The target was a lipoyl-binding domain-containing protein from Lactobacillaceae.

Its sequence: MENENKYFWTKKDGDNVRLGLSKDAQDELGNVTYIDLPKAGSKLVAGDTFASIEAEKAVSDMPSPVSGTVVEVNPALKESPDALNGDWDEAWLLTLSESK

The starting antibody Fv, numbered sequentially along each chain: VH: EVQLVQSGAEVKKPGSSVKVSCKASGYTFTDYIMHWVRQAPGQGLEWIGEISTDKGKTNYNQKFKDRATLTVDKSTSTAYMELSSLRSEDTAVYYCARFLFLFDRSSDDDIWGQGTLVTVSS VL: DIQMTQSPSSVSASVGDRVTITCKASQGIGGWLAWYQQKPGKSPKLLIYAFHRLQSGVPSRFSDSGSGTDFTLTISSLQPEDFATYFCQQQVSNPWTFGGGTKVEIK

In silico complex, binder last:
Amino acid sequence: MENENKYFWTKKDGDNVRLGLSKDAQDELGNVTYIDLPKAGSKLVAGDTFASIEAEKAVSDMPSPVSGTVVEVNPALKESPDALNGDWDEAWLLTLSESK
Amino acid sequence: EVQLVQSGAEVKKPGSSVKVSCKASGYTFTDYIMHWVRQAPGQGLEWIGEISTDKGKTNYNQKFKDRATLTVDKSTSTAYMELSSLRSEDTAVYYCARFLFLFDRSSDDDIWGQGTLVTVSS
Amino acid sequence: DIQMTQSPSSVSASVGDRVTITCKASQGIGGWLAWYQQKPGKSPKLLIYAFHRLQSGVPSRFSDSGSGTDFTLTISSLQPEDFATYFCQQQVSNPWTFGGGTKVEIK
């Protein structure tokens, strides 16, 4: 199911959930220059820091909005973190299998 | 010093419009979204909407979408909220606010203006 | 819209009392809840933000708990400066709705 909070959106992707940056987060971050994301297989716990981001307007550690296991990380971000400044569906971070 | 300073109290007649200003100082105005919130006398807080201060993009509470207009003037670091077709229920203190942005380590706190009382009476 | 219901609407308490205030969301909001304090004639002030994070400069006697729909703000030992109105706010869905408030009054 698709949800957007103040910082992230989540979208159903088959049996998995895709996580991306909200429009508000894009605006308040500005141009993203670096992002450090967990690798596939990592476990995320809602509320815990899962990543860090460096951008024009802010440098931050990001708390996870969900719990689950990382299935896929957006491959474009390794070479082009500014893909996070594009259209909302290009601003995805990772896909995960949610904990039940 | 980081602060938001709002325009003074207004007394308006039903059916008219009001425009409240909010001047920011002590921080980079275009780095943060500006929010507007109101509080009727003795009541709770009601979110009106938000505006991207660098791009001008707005998101409104549906309740206010047809009557509220949010704008910014980047050259003066000032945000504006205009509310039209005023009625007595619109009597409230109107706040501008910069909410805490979880991803910005340079922010120490949320920042609110001092509030602007708008009284709608005949 | 997500409705935020606070209870009680007011509480009378003495200095040193433990005070609890509840906030219930009409649908799940995970941990995306904030608490604000407002004293008479003043603008609100953030106390607690998403996932039980205490804002810088806020005394440790303030805490919250809960997840999903049911949340509780606790003041472990009420101080004279804590007499105020407290609001919760959900940060999951536009509009960013607030609770109706809970006034903490001196007994």

All structures and effects on binding described here were computed, and none was tested by experiment.

We begin with heavy Leu100→Val + Leu102→Thr, which ranked far lower than the start. In CDR-H3, Leu100 had only grazed the target, while Leu102 had lain against target Tyr7 and Pro63, with a backbone hydrogen bond to Tyr7. The variant could not be placed reliably. A small, polar threonine may have suited those rings poorly, though either mutation could have been responsible.

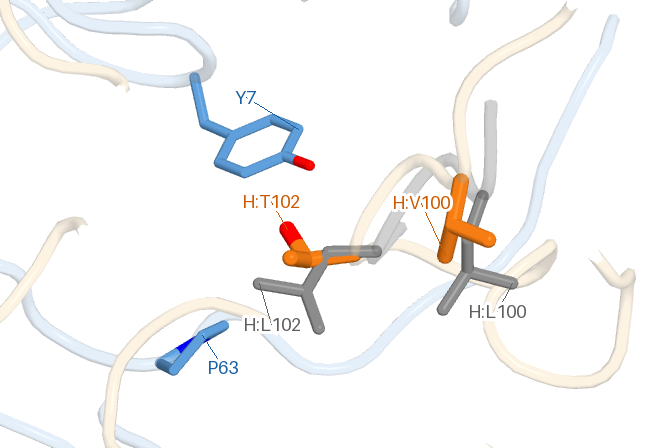
Heavy Leu100→Val + Leu102→Thr near target Tyr7 and Pro63, with old side chains gray, new ones orange and target residues blue. Here and below, any dashes link polar atoms that lie close in one sampled model; the text counts only contacts that most of the models share.

The second trial, heavy Leu102→Phe + light Gln91→Arg, came out about level with the start. The phenylalanine kept target Tyr7 and Pro63 as neighbors and added Phe8, but backbone hydrogen bonds disappeared, including the one from light position 91 to target Lys6. Gains and losses plausibly canceled, and neither mutation was kept.

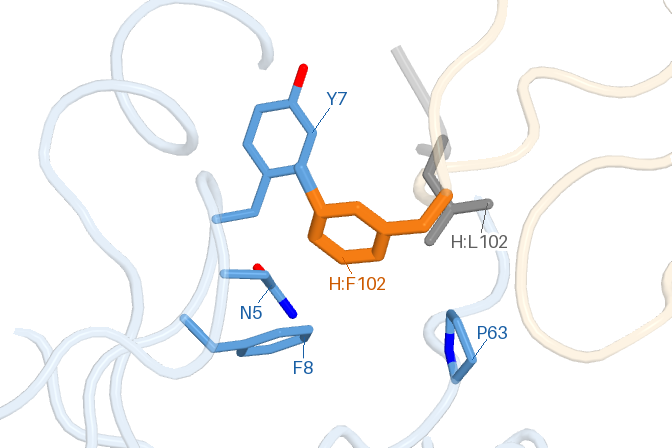
Heavy Leu102→Phe among target Asn5, Tyr7, Phe8 and Pro63.

Light Trp32→Phe + Arg53→Lys gave a far poorer predicted binder. The CDR-L1 tryptophan had covered target Asn5, Tyr7, Phe8 and Pro65, and the CDR-L2 arginine had hydrogen-bonded to the backbone of target Gly47. No dependable complex emerged. Both swaps look conservative, but phenylalanine offers less surface and lysine fewer hydrogen-bonding geometries, and either difference may have mattered.

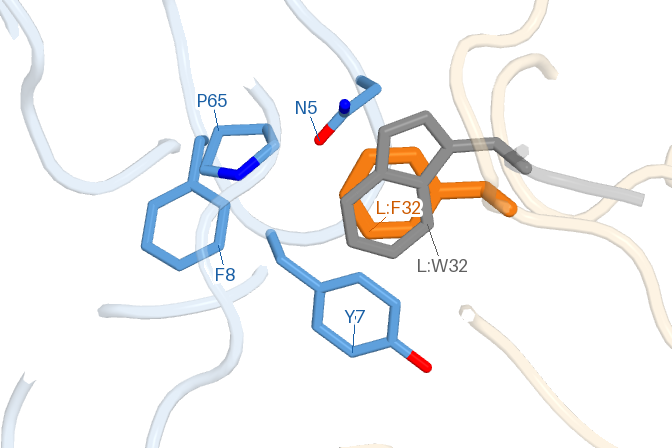
Light Trp32→Phe beside target Asn5, Tyr7, Phe8 and Pro65.

Next came heavy Ile33→Thr, which was inferior by the score. This CDR-H1 isoleucine had rested on Asp24, Asp27 and Glu28, the acidic face of a target helix. With threonine, the binding arrangement became uncertain, perhaps because the smaller side chain left that face poorly covered.

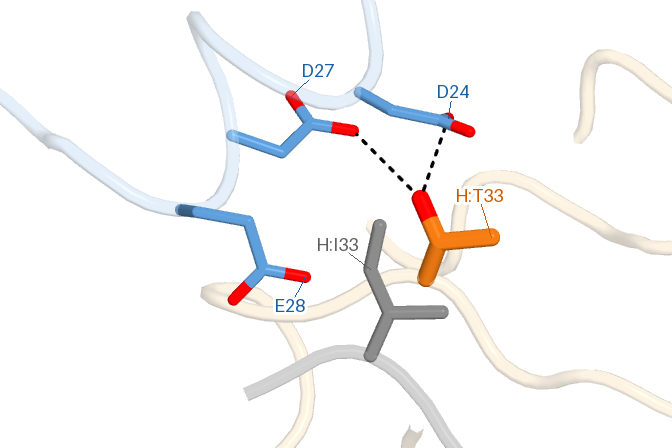
Heavy Ile33→Thr facing target Asp24, Asp27 and Glu28.

With heavy Phe99→Met, the antibody was far less likely to bind, by the model. The phenylalanine had only brushed target Lys6, and the variant had no trustworthy placement, so contacts did not explain the drop. The ring may have supported the shape of CDR-H3.

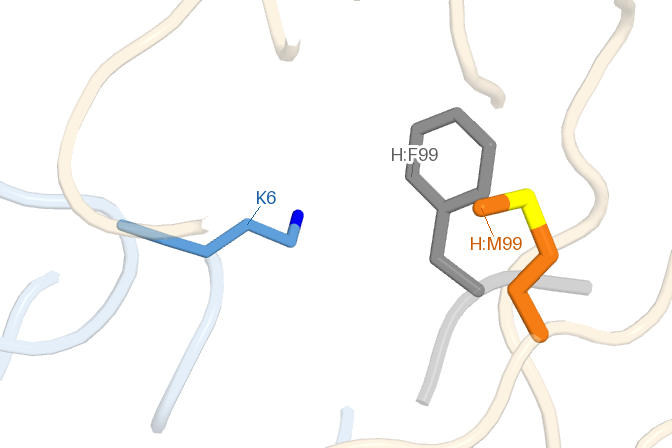
Heavy Phe99→Met near target Lys6.

In the sixth trial, light Trp32→Val + Phe51→Val came out far behind in the prediction. It removed both the broad tryptophan over target Tyr7 and Phe8 and the ring against target Gly47, and the model settled on no clear complex. Two short valines probably could not span the same surface.

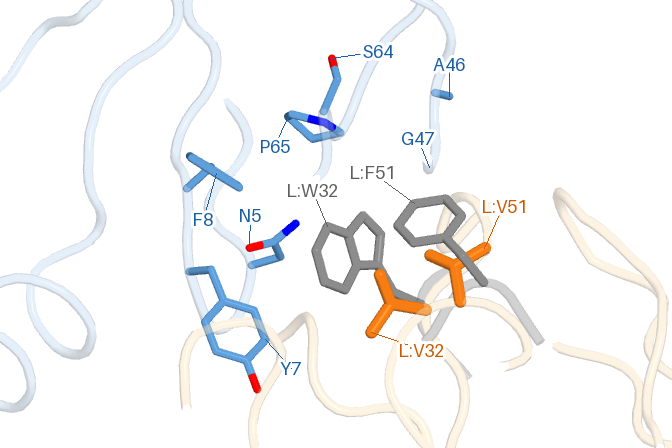
Light Trp32→Val + Phe51→Val, overlaid on the earlier pose, near target Tyr7, Phe8, Gly47 and Pro65.

Light Ser93→Glu left the ranking essentially unchanged and was not retained. The CDR-L3 serine had only skimmed target Glu4, and glutamate found no lasting partner, suggesting a position at the rim of the interface. Elsewhere, heavy Ser52 gained a hydrogen bond to target Asp27.

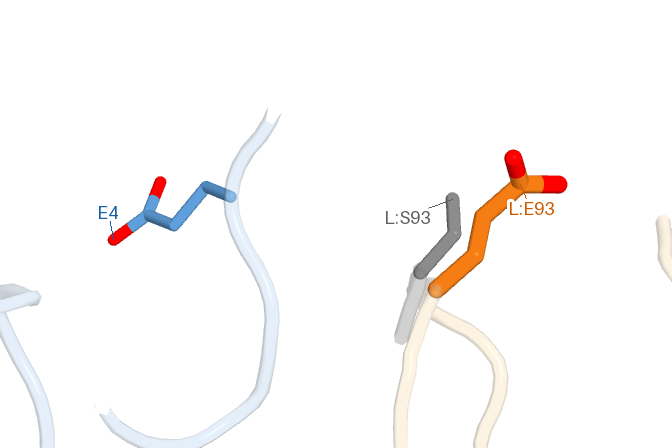
Light Ser93→Glu near target Glu4.

Heavy Asp104→Gly + light Ser93→Ile ranked lower than the start. Both original residues had made only glancing contacts, the aspartate with target Ala58 and Ser60, and the variant's position was unresolved. Glycine might have loosened CDR-H3, but the contacts offered little explanation.

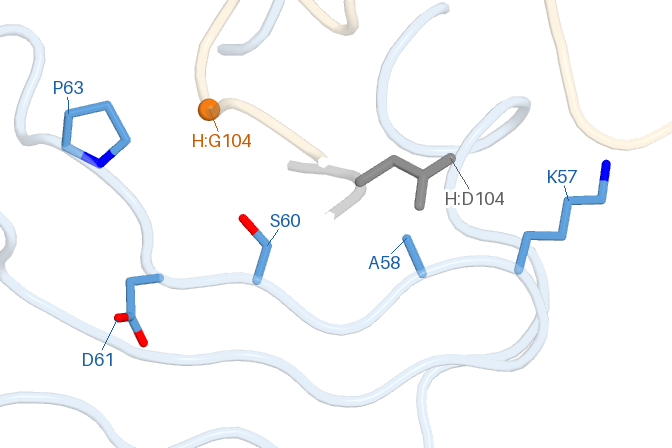
Heavy Asp104→Gly, overlaid on the earlier pose, near target Ala58, Ser60 and Asp61.

The ninth trial, heavy Ser52→Asp + light Phe51→Leu, was far inferior by the score. The serine had sat near target Asp27, so aspartate may have brought charge repulsion, while leucine removed the flat ring against target Gly47. Without a reliable structure, both explanations remained tentative.

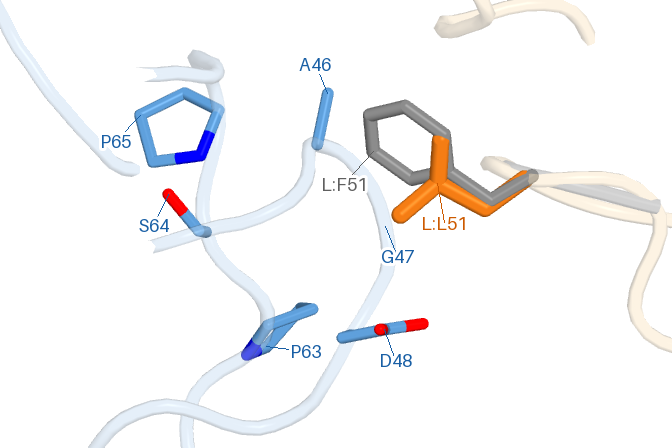
Light Phe51→Leu, overlaid on the earlier pose, near target Ala46, Gly47 and Pro63.

Heavy Lys55→Gly + light Phe51→His made a much poorer predicted binder. Glycine removed the side chain that had formed a salt bridge with target Asp27, and histidine put a more polar ring at the position facing target Gly47. The model found no convincing arrangement, and the two effects could not be separated.

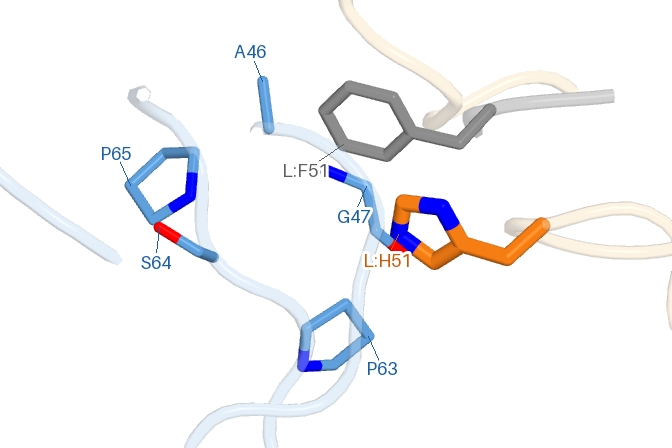
Light Phe51→His beside target Ala46, Gly47 and Pro63.

Heavy Glu50→Tyr ranked far higher than the start and became the best design so far. The CDR-H2 glutamate had held its negative charge close to target Asp24. Tyrosine instead packed against and hydrogen-bonded to target Asp24 and Asp27. Nearby, heavy His35 gained a hydrogen bond to target Glu28 as heavy Ile33 lost one. A neutral ring with a hydroxyl donor seemed well suited to the acidic helix.

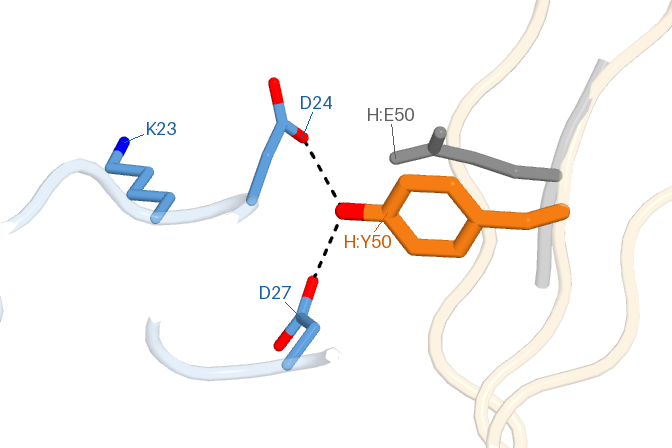
Heavy Glu50→Tyr near target Lys23, Asp24 and Asp27, with the old binder overlaid on the new pose.

On that tyrosine-bearing design, heavy Ser52→Phe + light Val92→Asn came out far behind in the prediction. The serine had lacked a consistent partner, and the valine had lightly touched target Glu4, Asn5 and Lys6. The variant could not be positioned with confidence. The new ring might have crowded heavy Tyr50, or asparagine might have disturbed CDR-L3.

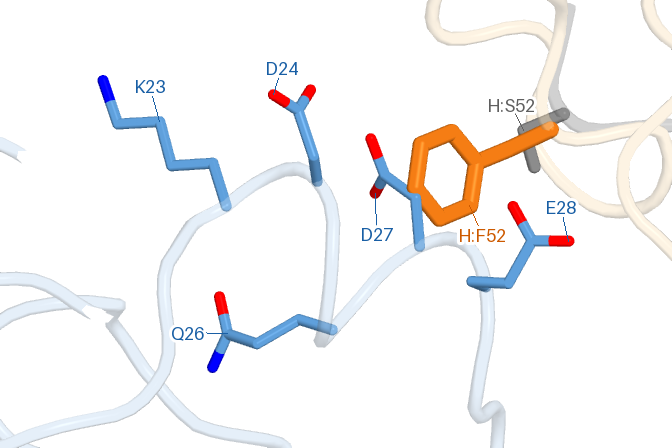
Heavy Ser52→Phe, overlaid on the earlier pose, near target Asp24, Asp27 and Glu28.

Heavy Tyr50→Glu + Ser52→Phe was superior by the score to the tyrosine design, and both mutations were carried forward. Phe52 now lay across target Asp24, Asp27 and Glu28. The restored glutamate gave up tyrosine's hydrogen bonds and again sat near target Asp24, but formed a salt bridge with target Lys6. Heavy Lys57 also gained one with target Asp24. Taken with the previous trial, this suggested that the helix favored one ring, from either position, although the light-chain mutation there clouded the comparison.

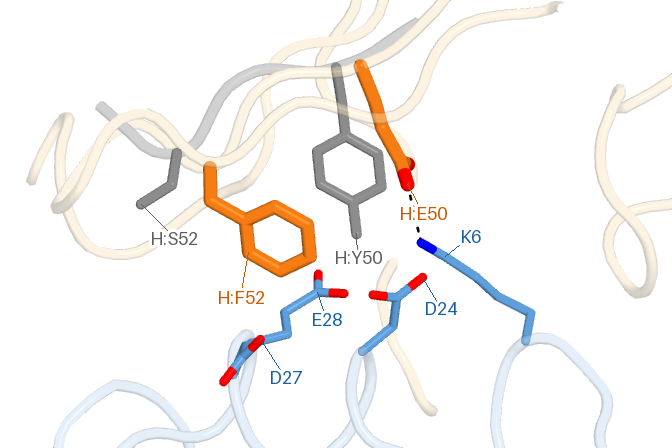
Heavy Tyr50→Glu + Ser52→Phe near target Lys6, Asp24, Asp27 and Glu28, with the old binder overlaid on the new pose.

Heavy Thr30→Asp + light Phe51→Ala was far less likely to bind, by the model, than the best design so far. Heavy position 30 only grazed target Lys57, before and after. Alanine, however, lost the ring's packing against target Ala46, Gly47 and Pro63, and light Arg53 lost its hydrogen bond to Gly47. That pointed toward the missing ring without isolating it.

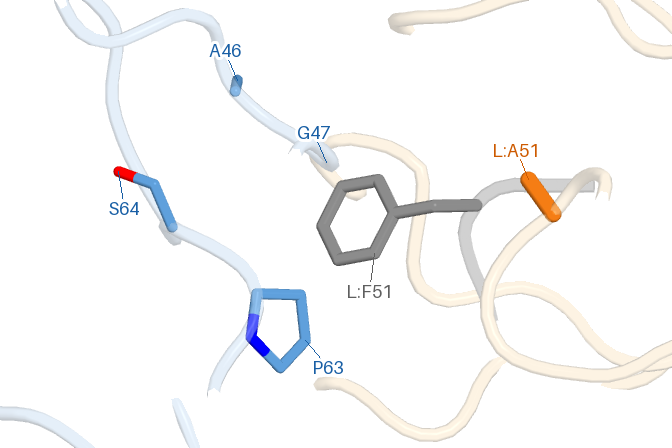
Light Phe51→Ala beside target Ala46, Gly47 and Pro63.

Then came heavy Phe101→Tyr, which ranked lower than the best design so far. Phenylalanine had nestled against target Glu28 and Leu29, whereas tyrosine contacted target Tyr7, and neighboring CDR-H3 contacts shifted. The added hydroxyl may have been hard to accommodate beside the nonpolar leucine.

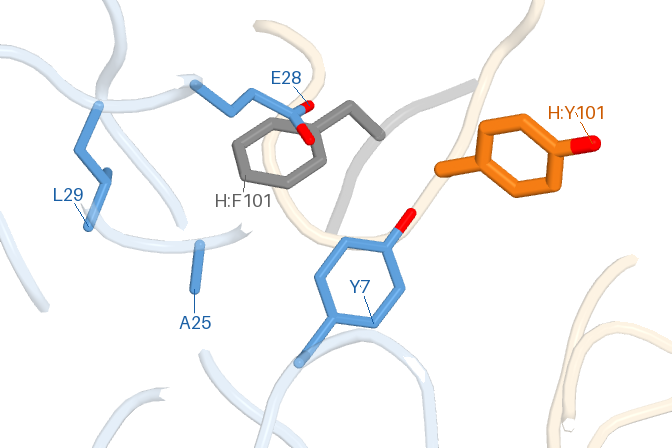
Heavy Phe101→Tyr among target Tyr7, Ala25, Glu28 and Leu29.

Heavy Ile33→Thr + Lys57→Arg came out ahead in the prediction and was kept. Threonine replaced packing against target Glu28 with a hydrogen bond. Arginine preserved the salt bridges to target Asp24 and Asp27 and added packing against target Lys23, despite their like charges. Heavy Lys55 also regained its bridge to target Asp27. Threonine alone had hurt the start, so perhaps heavy Phe52 now supplied the missing cover, or perhaps arginine outweighed a continuing cost.

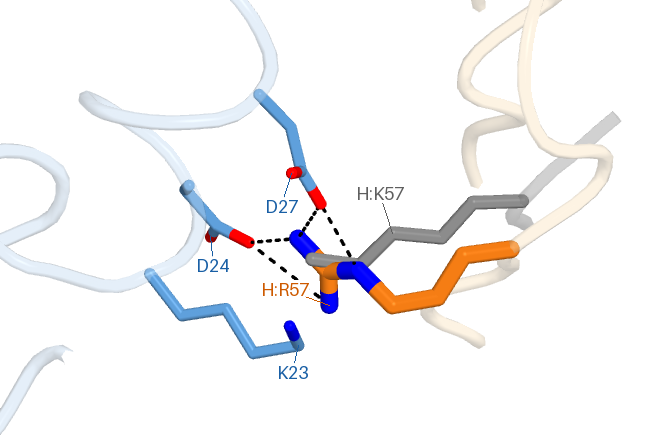
Heavy Lys57→Arg beside target Lys23, Asp24 and Asp27.

That design was the best overall. It differed from the start by heavy Ile33→Thr + Ser52→Phe + Lys57→Arg, ranked far higher, and had a confidently modeled interface.

Its sequence: VH: EVQLVQSGAEVKKPGSSVKVSCKASGYTFTDYTMHWVRQAPGQGLEWIGEIFTDKGRTNYNQKFKDRATLTVDKSTSTAYMELSSLRSEDTAVYYCARFLFLFDRSSDDDIWGQGTLVTVSS VL: DIQMTQSPSSVSASVGDRVTITCKASQGIGGWLAWYQQKPGKSPKLLIYAFHRLQSGVPSRFSDSGSGTDFTLTISSLQPEDFATYFCQQQVSNPWTFGGGTKVEIK

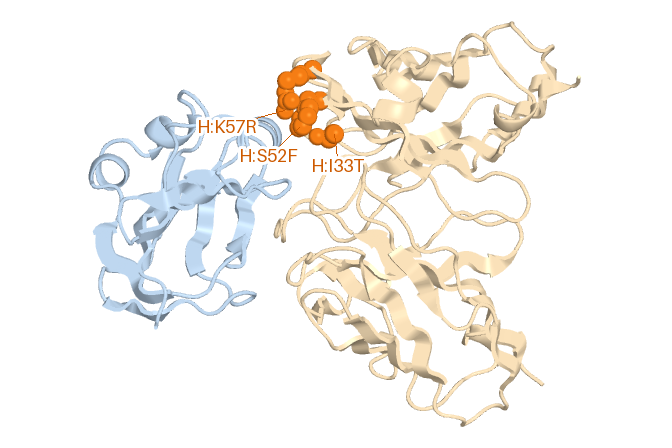
The whole final complex, with the target pale blue, the binder pale orange and side chains that differ from the start as orange spheres.

So what did this target want from a binder? At its acidic helix, Asp24, Asp27 and Glu28, the predictions favored an aromatic ring surrounded by hydrogen-bond donors and positive charges. Heavy Tyr50 or Phe52 could supply the ring, and the top design surrounded Phe52 with heavy Thr33, Lys55 and Arg57.

Around target Tyr7, Phe8, Leu29, Gly47 and Pro63, the predictions favored large hydrophobic side chains: heavy Phe101, Leu102 and Phe103, and light Trp32 and Phe51, with light Arg53 bonding to the target backbone. They argued against replacing heavy Phe99 with methionine or adding a hydroxyl at heavy 101. Less directly, because those mutations came in pairs, they also argued against shrinking the light-chain aromatics, putting a small polar residue at heavy 102, or placing rings at heavy 50 and 52 together.